Interviewer: The target is an IclR family transcriptional regulator from Burkholderiaceae, possibly just one domain of it: MFIARAEAVRIVSTGVKLGGRLPAYCSATGRVLLGDLPEQQTRAHLESVPMKRLNNRTVANVDGVLKAIRRAVADGYAISDKELEIGMSAMAVPVKNGAGQIVVALSVSVFSGRVSIETLRESFLPTLRETAGRLQRSL

The starting design is a 94-residue minibinder: DDDPDLYFKFSLENDDETITIFVAFRDPKDKGKFTVKILKIIVKFFAKIFPLFDGDISIEDIERRFKLYFKRYAKDEKVKEIFRPLFENLEKEQ

Structure prediction before any mutation:
């Protein structure tokens, strides 16, 4: 039986710690937020944080993370497939203001043996983008 | 003036699976004054994706539980203060 939970938590935008916070360098949410910065600022930030490899899928080097961020900017969404935890796949989209600046990252993550990154792309992304549009109008 | 980023975390979980949505704000001072609308938006998201999981919880129950959790379990007193209109409006809708 599923149960529902909700919480409001704080993160530090220059770094995200484990234990209830998101590591920006390997989270879909963090990659969306970092994609709004000039690339040299993003590189300087990534060089300033200790990157841990959380598992064998984690992208934990500056150039690899920058490549993932560039792809997210080009695609209009970010993914993090099993980088935080092997059973977890995640996707994020930006919510932008009228000036084109990212003000919110809207993300979905799934810890499940039956949801693939392909399912996230095909089934969840359109709904995630629609939800981002509703958030934009409510902000 | 370096206020930390804030996010809402909404999840459905059972023993084996967790589905989570995050709403992560770049600038928390902008957005503390709405958010019964955010709650309803998130519930509509779950309503659209939840059939993929053969879920046994109703959409009305999801919304009711999210309202209760936001009222009771905000983890940070500054966050609770920023989002106080949400908590107060949720009580009035009861």
């Amino acid at each position: 039986m599923f149960i529902a939970r909700a919480e409001a938590v704080r993160i530090v935008s220059t770094g995200v710690k484990l234990g209830g916070r998101l590591p920006a360098y390997c989270s879909a949410t963090g990659r969306v937020l970092l994609g709004d910065l000039p690339e040299q600022q993003t590189r300087a930030h990534l060089e300033s944080v200790p990157m841990k490899r959380l598992n064998n899928r984690t992208v934990a080097n500056v150039d690899g993370v920058l490549k993932a961020i560039r792809r997210a900017v080009a695609d209009g969404y970010a993914i993090s497939d099993k980088e935080l935890e092997i059973g977890m796949s995640a996707m994020a989209v930006p919510v932008k203001n009228g000036a084109g600046q990212i003000v919110v990252a809207l993300s979905v993550s799934v810890f499940s043996g039956r949801v693939s990154i392909e399912t996230l792309r095909e089934s969840f992304l359109p709904t995630l983008r629609e939800t981002a549009g509703r958030l934009q109008r409510s902000l | 003036d370096d206020d930390p980023d804030l996010y809402f975390k909404f999840s459905l979980e059972n023993d084996d699976e967790t589905i989570t949505i995050f709403v992560a704000f770049r600038d928390p001072k902008d957005k503390g004054k709405f958010t019964v609308k955010i709650l309803k938006i998130i519930v509509k998201f779950f309503a659209k994706i939840f059939p993929l999981f053969d879920g046994d919880i109703s959409i009305e129950d999801i919304e009711r539980r999210f309202k209760l959790y936001f009222k009771r379990y905000a983890k940070d007193e500054k966050v609770k203060e920023i989002f106080r209109p949400l908590f107060e409006n949720l009580e009035k809708e009861q």

How does it sit?

Designer: All the structures and effects here are computed, with no binding measured. The binder's first strand pairs with the target's backbone from Ile3 to Ile11, and its second with the stretch from Ala105 to Phe111. Its first helix lies against the target helix bearing Phe124, Thr131 and Leu135, while its second covers target Ala4 to Ala6.

Interviewer: Take E13Y/L52D. The binder's Glu13 pairs with target Ile3 and forms a salt bridge with Arg5, while its Leu52 rests on target Phe124.

Designer: That variant is predicted to bind far more weakly, and no reliable pose emerges. A charge against the target's hydrophobic Phe124 is a plausible cause, though the two mutations aren't separated.

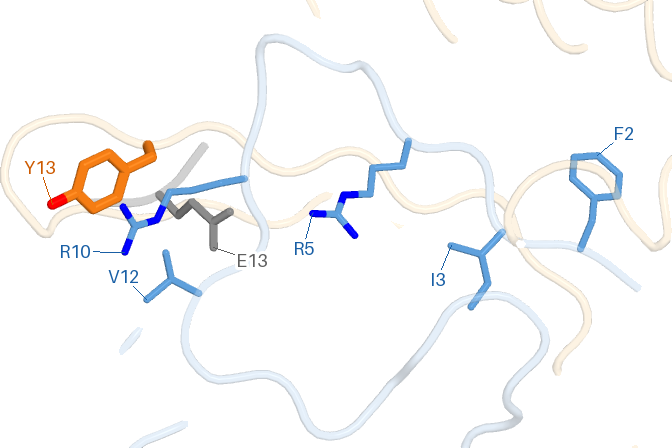
E13Y, with the old side chain gray, the new one orange, and target residues including Ile3 and Arg5 blue. The close-ups each come from a single predicted structure, whose polar contacts are dashed; the text counts only contacts that most of the models share.

Interviewer: What about D5E/L12A/F45P/Y69H? Binder Asp5 pairs with target Ile11, Leu12 touches target Ala4, Phe45 meets target Val108, Thr127, Leu128 and Thr131, and Tyr69 covers target Ala4 to Ala6.

Designer: Predicted binding is greatly reduced, with the binder's placement uncertain. Proline may break the first helix, but any of the four could contribute.

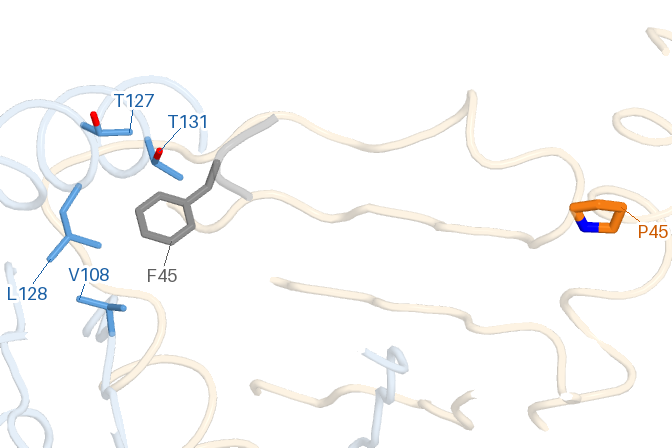
F45P laid onto the earlier pose, beside target Val108, Thr127, Leu128 and Thr131.

Interviewer: And F50I/F66M? Binder Phe50 touches target Phe2, and Phe66 lies over target Ala4 to Ala6.

Designer: It is predicted to be neutral, so the starting design remains the current lead. Ile50 still reaches target Phe2, while Met66 has no lasting contact. Binder Ile19 also picks up Phe2, perhaps offsetting packing lost elsewhere.

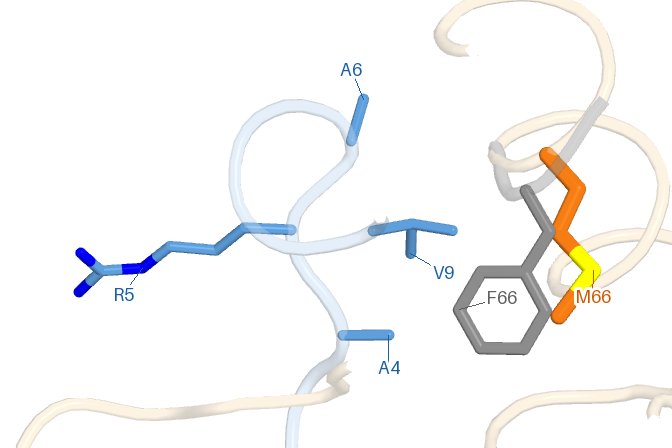
F66M near target Ala4, Arg5 and Ala6.

Interviewer: F10Y/N14F changes a strand residue touching target Ala6 and a loop residue touching target Phe2. What happens?

Designer: The pair is predicted to destabilize the complex severely. There is no dependable pose, so contacts can't tell us whether the added hydroxyl or the bulkier loop is responsible.

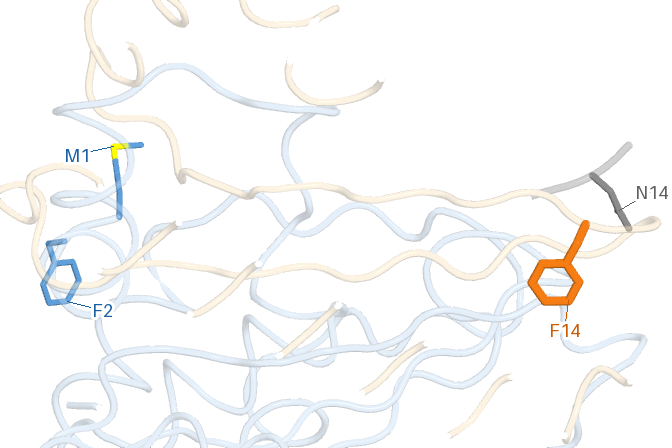
N14F beside target Met1 and Phe2.

Interviewer: In E13P/R26L, binder Glu13 is the partner of target Ile3 and Arg5. Binder Arg26 hydrogen-bonds to target Leu33 and Val103 and forms a salt bridge with Asp36.

Designer: This is predicted to be strongly deleterious, again without a trustworthy pose. Proline lacks the amide hydrogen used in strand pairing, and leucine cannot make a salt bridge, so either could matter.

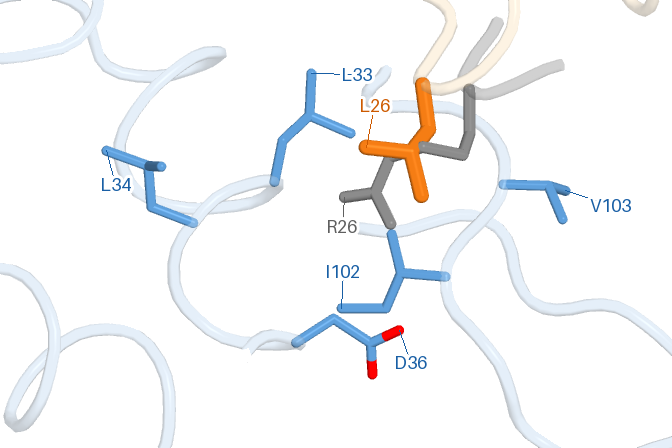
R26L near target Leu33, Asp36 and Val103.

Interviewer: How about Y7V/S11A? Binder Tyr7 pairs with target Val9 and leans on Ile11, while Ser11 pairs with target Arg5.

Designer: It is predicted to weaken binding greatly, leaving the pose unresolved. Both new residues can still make backbone hydrogen bonds, so the old contacts don't explain the loss.

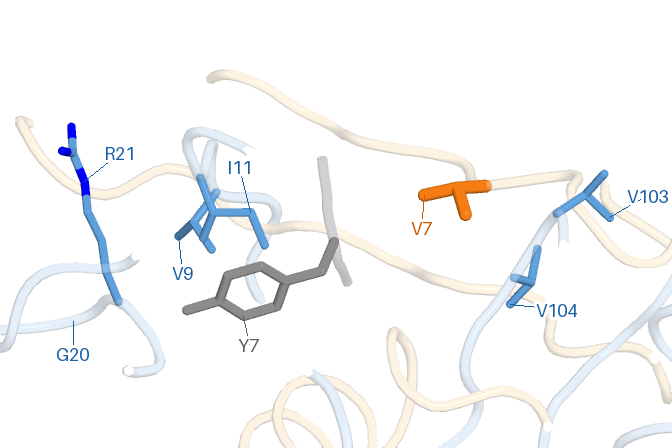
Y7V laid onto the earlier pose, near target Val9 and Ile11.

Interviewer: Consider F25L/I41F. Binder Phe25 touches target Val104, and Ile41 sits against target Arg134 and Leu135.

Designer: Predicted binding is sharply reduced. Leu25 keeps its contact, but Phe41 meets target Thr131 instead. The ring may fit poorly between the helices, though shrinking position 25 could also cost something.

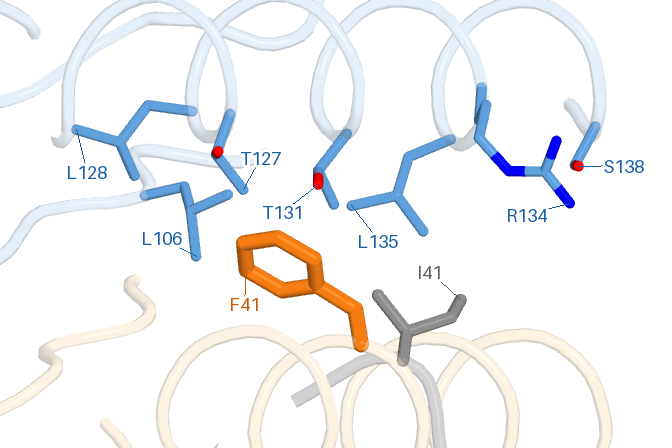
I41F among target Thr131, Arg134 and Leu135.

Interviewer: P4E/Y7V/K9R/F22D alters both strands. Binder Pro4 touches target Arg10, while Tyr7, Lys9 and Phe22 pair with and lie against target Val9, Glu7 and Ser107, respectively.

Designer: This variant is predicted to bind more tightly and becomes the current lead. All three backbone pairings survive, and binder Glu17 and Phe83 gain contacts with target Phe2 and Glu7. Glu4 only grazes target Arg10, though their opposite charges may help. No single mutation earns the credit. Val7 is tolerated here, which suggests that the Y7V/S11A loss reflects S11A or the different background.

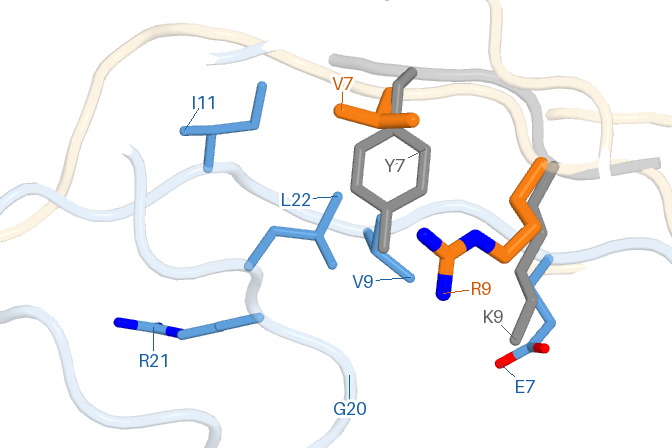
Y7V/K9R near target Glu7, Val9, Ile11 and Leu22.

Interviewer: What does I49W/F53Y do? Both original residues touch target Phe124, and binder Phe53 also meets target Val110, Arg114 and Val115.

Designer: It is predicted to destabilize the complex greatly. Trp49 adds a hydrogen bond to target Thr127, but Tyr53 leaves its site and the binder shifts, losing its pairing with target Val9 and Ile11. The larger side chains probably crowd this patch.

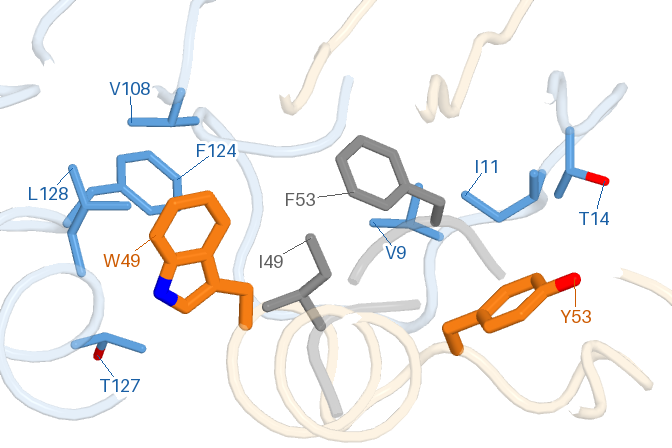
I49W/F53Y near target Val9, Phe124 and Thr127, with the old binder laid onto the new pose.

Interviewer: And D5H/F10A/L12F/E13L? Along the binder's first strand, Asp5 contacts target Ile11 and Leu33, Phe10 target Ala6, Leu12 target Phe2 and Ala4, and Glu13 target Ile3 and Arg5.

Designer: The set is predicted to weaken binding. The pose moves, with His5 pairing with target Leu22 and Leu13 with target Ser13, while binder Val7 loses target Val9. The new pairings apparently don't repay the old ones.

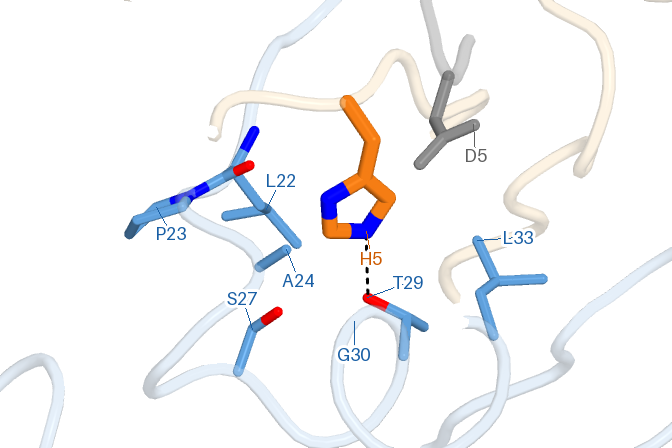
D5H near target Leu22, Thr29 and Leu33, with the old binder laid onto the new pose.

Interviewer: I49A/F53I concerns the two binder residues on target Phe124, with Phe53 also reaching target Val110, Arg114 and Val115. How does it fare?

Designer: It is predicted to stabilize the complex and is carried forward as the current lead. Both new residues touch target Phe124, and binder Ile19, Ile21 and Leu52 gain contacts with target Phe124, Leu106 and Ser123, respectively. Less bulk may let the helix and strand settle closer.

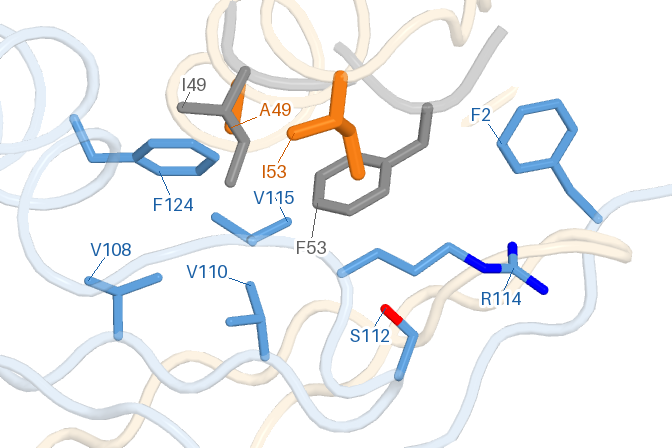
I49A/F53I near target Val110, Val115 and Phe124.

Interviewer: In N14V/T20I, binder Asn14 touches target Phe2, and Thr20 pairs with target Ser109.

Designer: Predicted binding is essentially unchanged, and the current lead stays. Ile20 keeps the pairing and reaches target Phe111, while Val14 has no stable partner. The pose shifts, with binder Asp3 pairing with target Ala24 and Val7 leaving target Val9. Gains and losses may cancel.

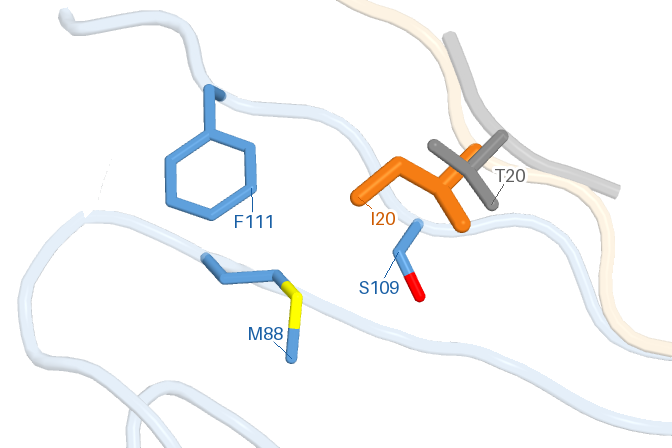
T20I beside target Met88, Ser109 and Phe111.

Interviewer: What about D5E/R65N? In the current lead, Asp5 only brushes target Val9 to Ile11, while Arg65 lies against target Phe2 and hydrogen-bonds to its backbone.

Designer: That is predicted to be deleterious. In a shifted pose, Glu5 hydrogen-bonds to target Leu22, Ser27, Thr29 and Gly30, and Asn65 touches target Ile11. Losing the arginine's hold and binder Val7's pairing may outweigh those bonds.

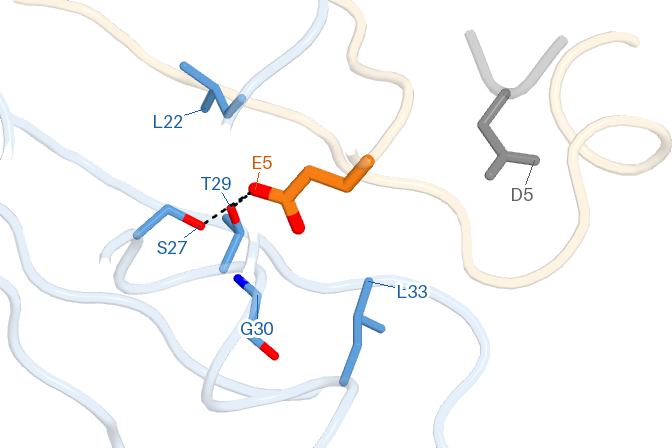
D5E near target Leu22, Ser27 and Thr29, with the old binder laid onto the new pose.

Interviewer: Take I53F/F83K. Binder Ile53 touches target Phe124, and Phe83, in the third helix, touches target Ala6.

Designer: The variant is predicted to bind more weakly. Neither new residue holds a contact, and the binder shifts, again unpairing its Val7. Restored bulk at 53 or a charge replacing the ring at 83 could be responsible.

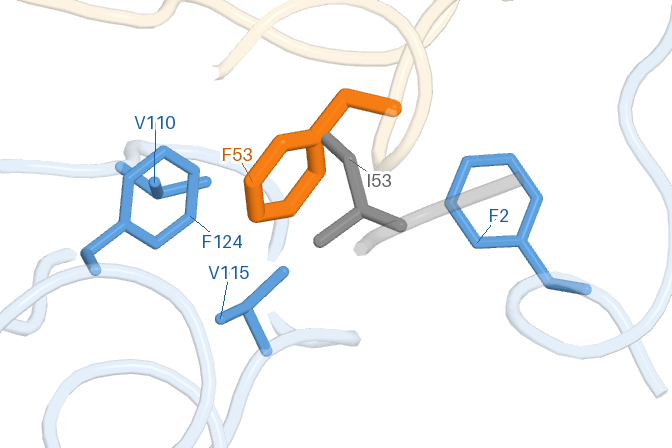
I53F with target Phe2, Val110, Val115 and Phe124.

Interviewer: And E13F/L52Y? Binder Glu13 pairs with target Ile3 and bridges to Arg5, while Leu52 rests on target Ser123 and Phe124.

Designer: It is predicted to be neutral and isn't kept. Phe13 retains the pairing and lies against target Ile3 and Arg5, and Tyr52 preserves both contacts. The salt bridge therefore looks replaceable, which points toward the aspartate as the trouble in E13Y/L52D.

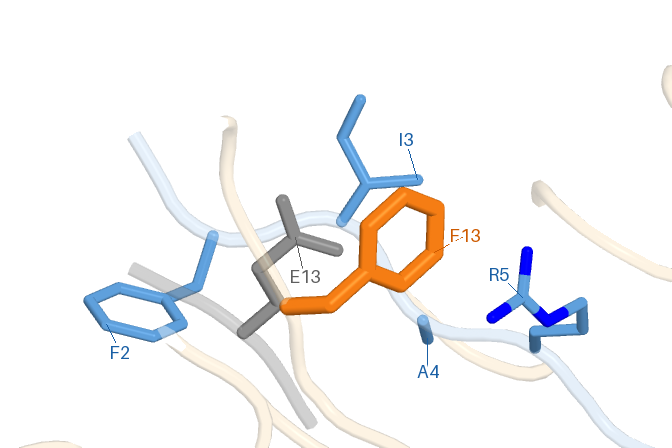
E13F beside target Ile3 and Arg5.

Interviewer: What about F45L/G55Y? Binder Phe45 meets target Val108, Thr127, Leu128 and Thr131, while Gly55 sits in a loop without a regular partner.

Designer: Predicted binding is improved, making this the current lead. Leu45 touches target Leu106, Phe124 and Thr131, and binder Tyr55 and Ile53 both reach target Phe2. Leucine may fit the groove better, or tyrosine may help bury Phe2; their effects aren't separated.

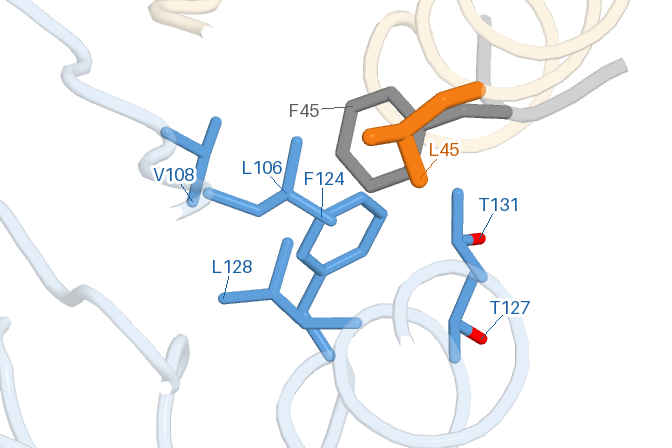
F45L among target Leu106, Phe124 and Thr131.

Interviewer: Consider E13P/E17H. Binder Glu13 still engages target Ile3 and Arg5, while Glu17, in a loop, touches target Ser112 and forms a salt bridge with Arg114.

Designer: This is predicted to weaken binding greatly. His17 keeps target Ser112 and hydrogen-bonds to Arg114, but Pro13 loses contact, the pose shifts, and binder Asp5 unpairs from target Ile11. Both variants containing E13P fare badly, consistent with proline disrupting the strand, although neither isolates it.

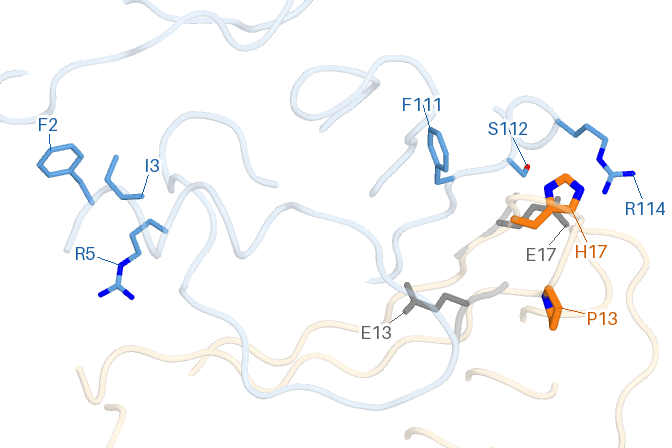
E13P/E17H near target Ile3, Arg5, Ser112 and Arg114.

Interviewer: Which design comes out best overall?

Designer: The one carrying P4E/Y7V/K9R/F22D/F45L/I49A/F53I/G55Y, which has a confidently modelled interface and is predicted to bind far more tightly than the start: DDDEDLVFRFSLENDDETITIDVAFRDPKDKGKFTVKILKIIVKLFAKAFPLIDYDISIEDIERRFKLYFKRYAKDEKVKEIFRPLFENLEKEQ

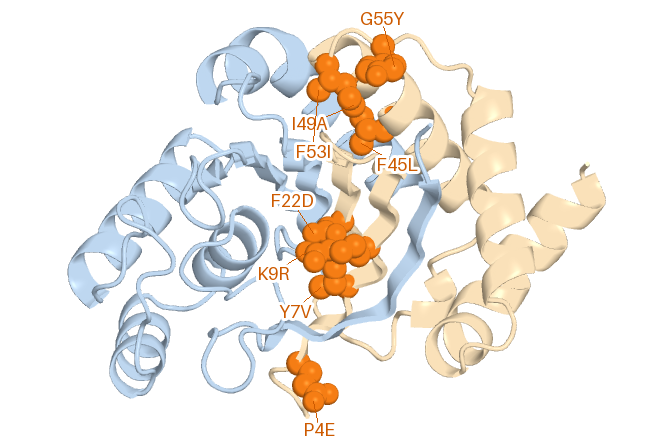
The final complex, with the target pale blue, the binder pale orange and the mutated side chains as orange spheres.

Interviewer: What does this target want from a binder?

Designer: The predictions favor two strands paired with the target's backbone, through binder positions 5, 7, 9, 11 and 13, and 18, 20, 22 and 24. Some side chains there can vary, with valine accepted at 7, phenylalanine at 13 and aspartate at 22.

Against target Phe124, they favor modest hydrophobic side chains, such as the binder's Leu45, Ala49 and Leu52. Around target Phe2, they favor a cluster including binder Phe50, Ile53 and Tyr55, while the binder's aromatic Phe10, Tyr69 and Phe83 cover target Ala6. Acidic residues complement the target's arginines, with binder Glu4 facing Arg10, Glu13 facing Arg5, and Glu17 and Asp54 facing Arg114.

The predictions disfavor proline in the paired strand or first helix, large rings at 49 and 53 together, a charge at 52, and most changes that displace the first strand. Because the mutations come in groups, each single-position preference remains an inference.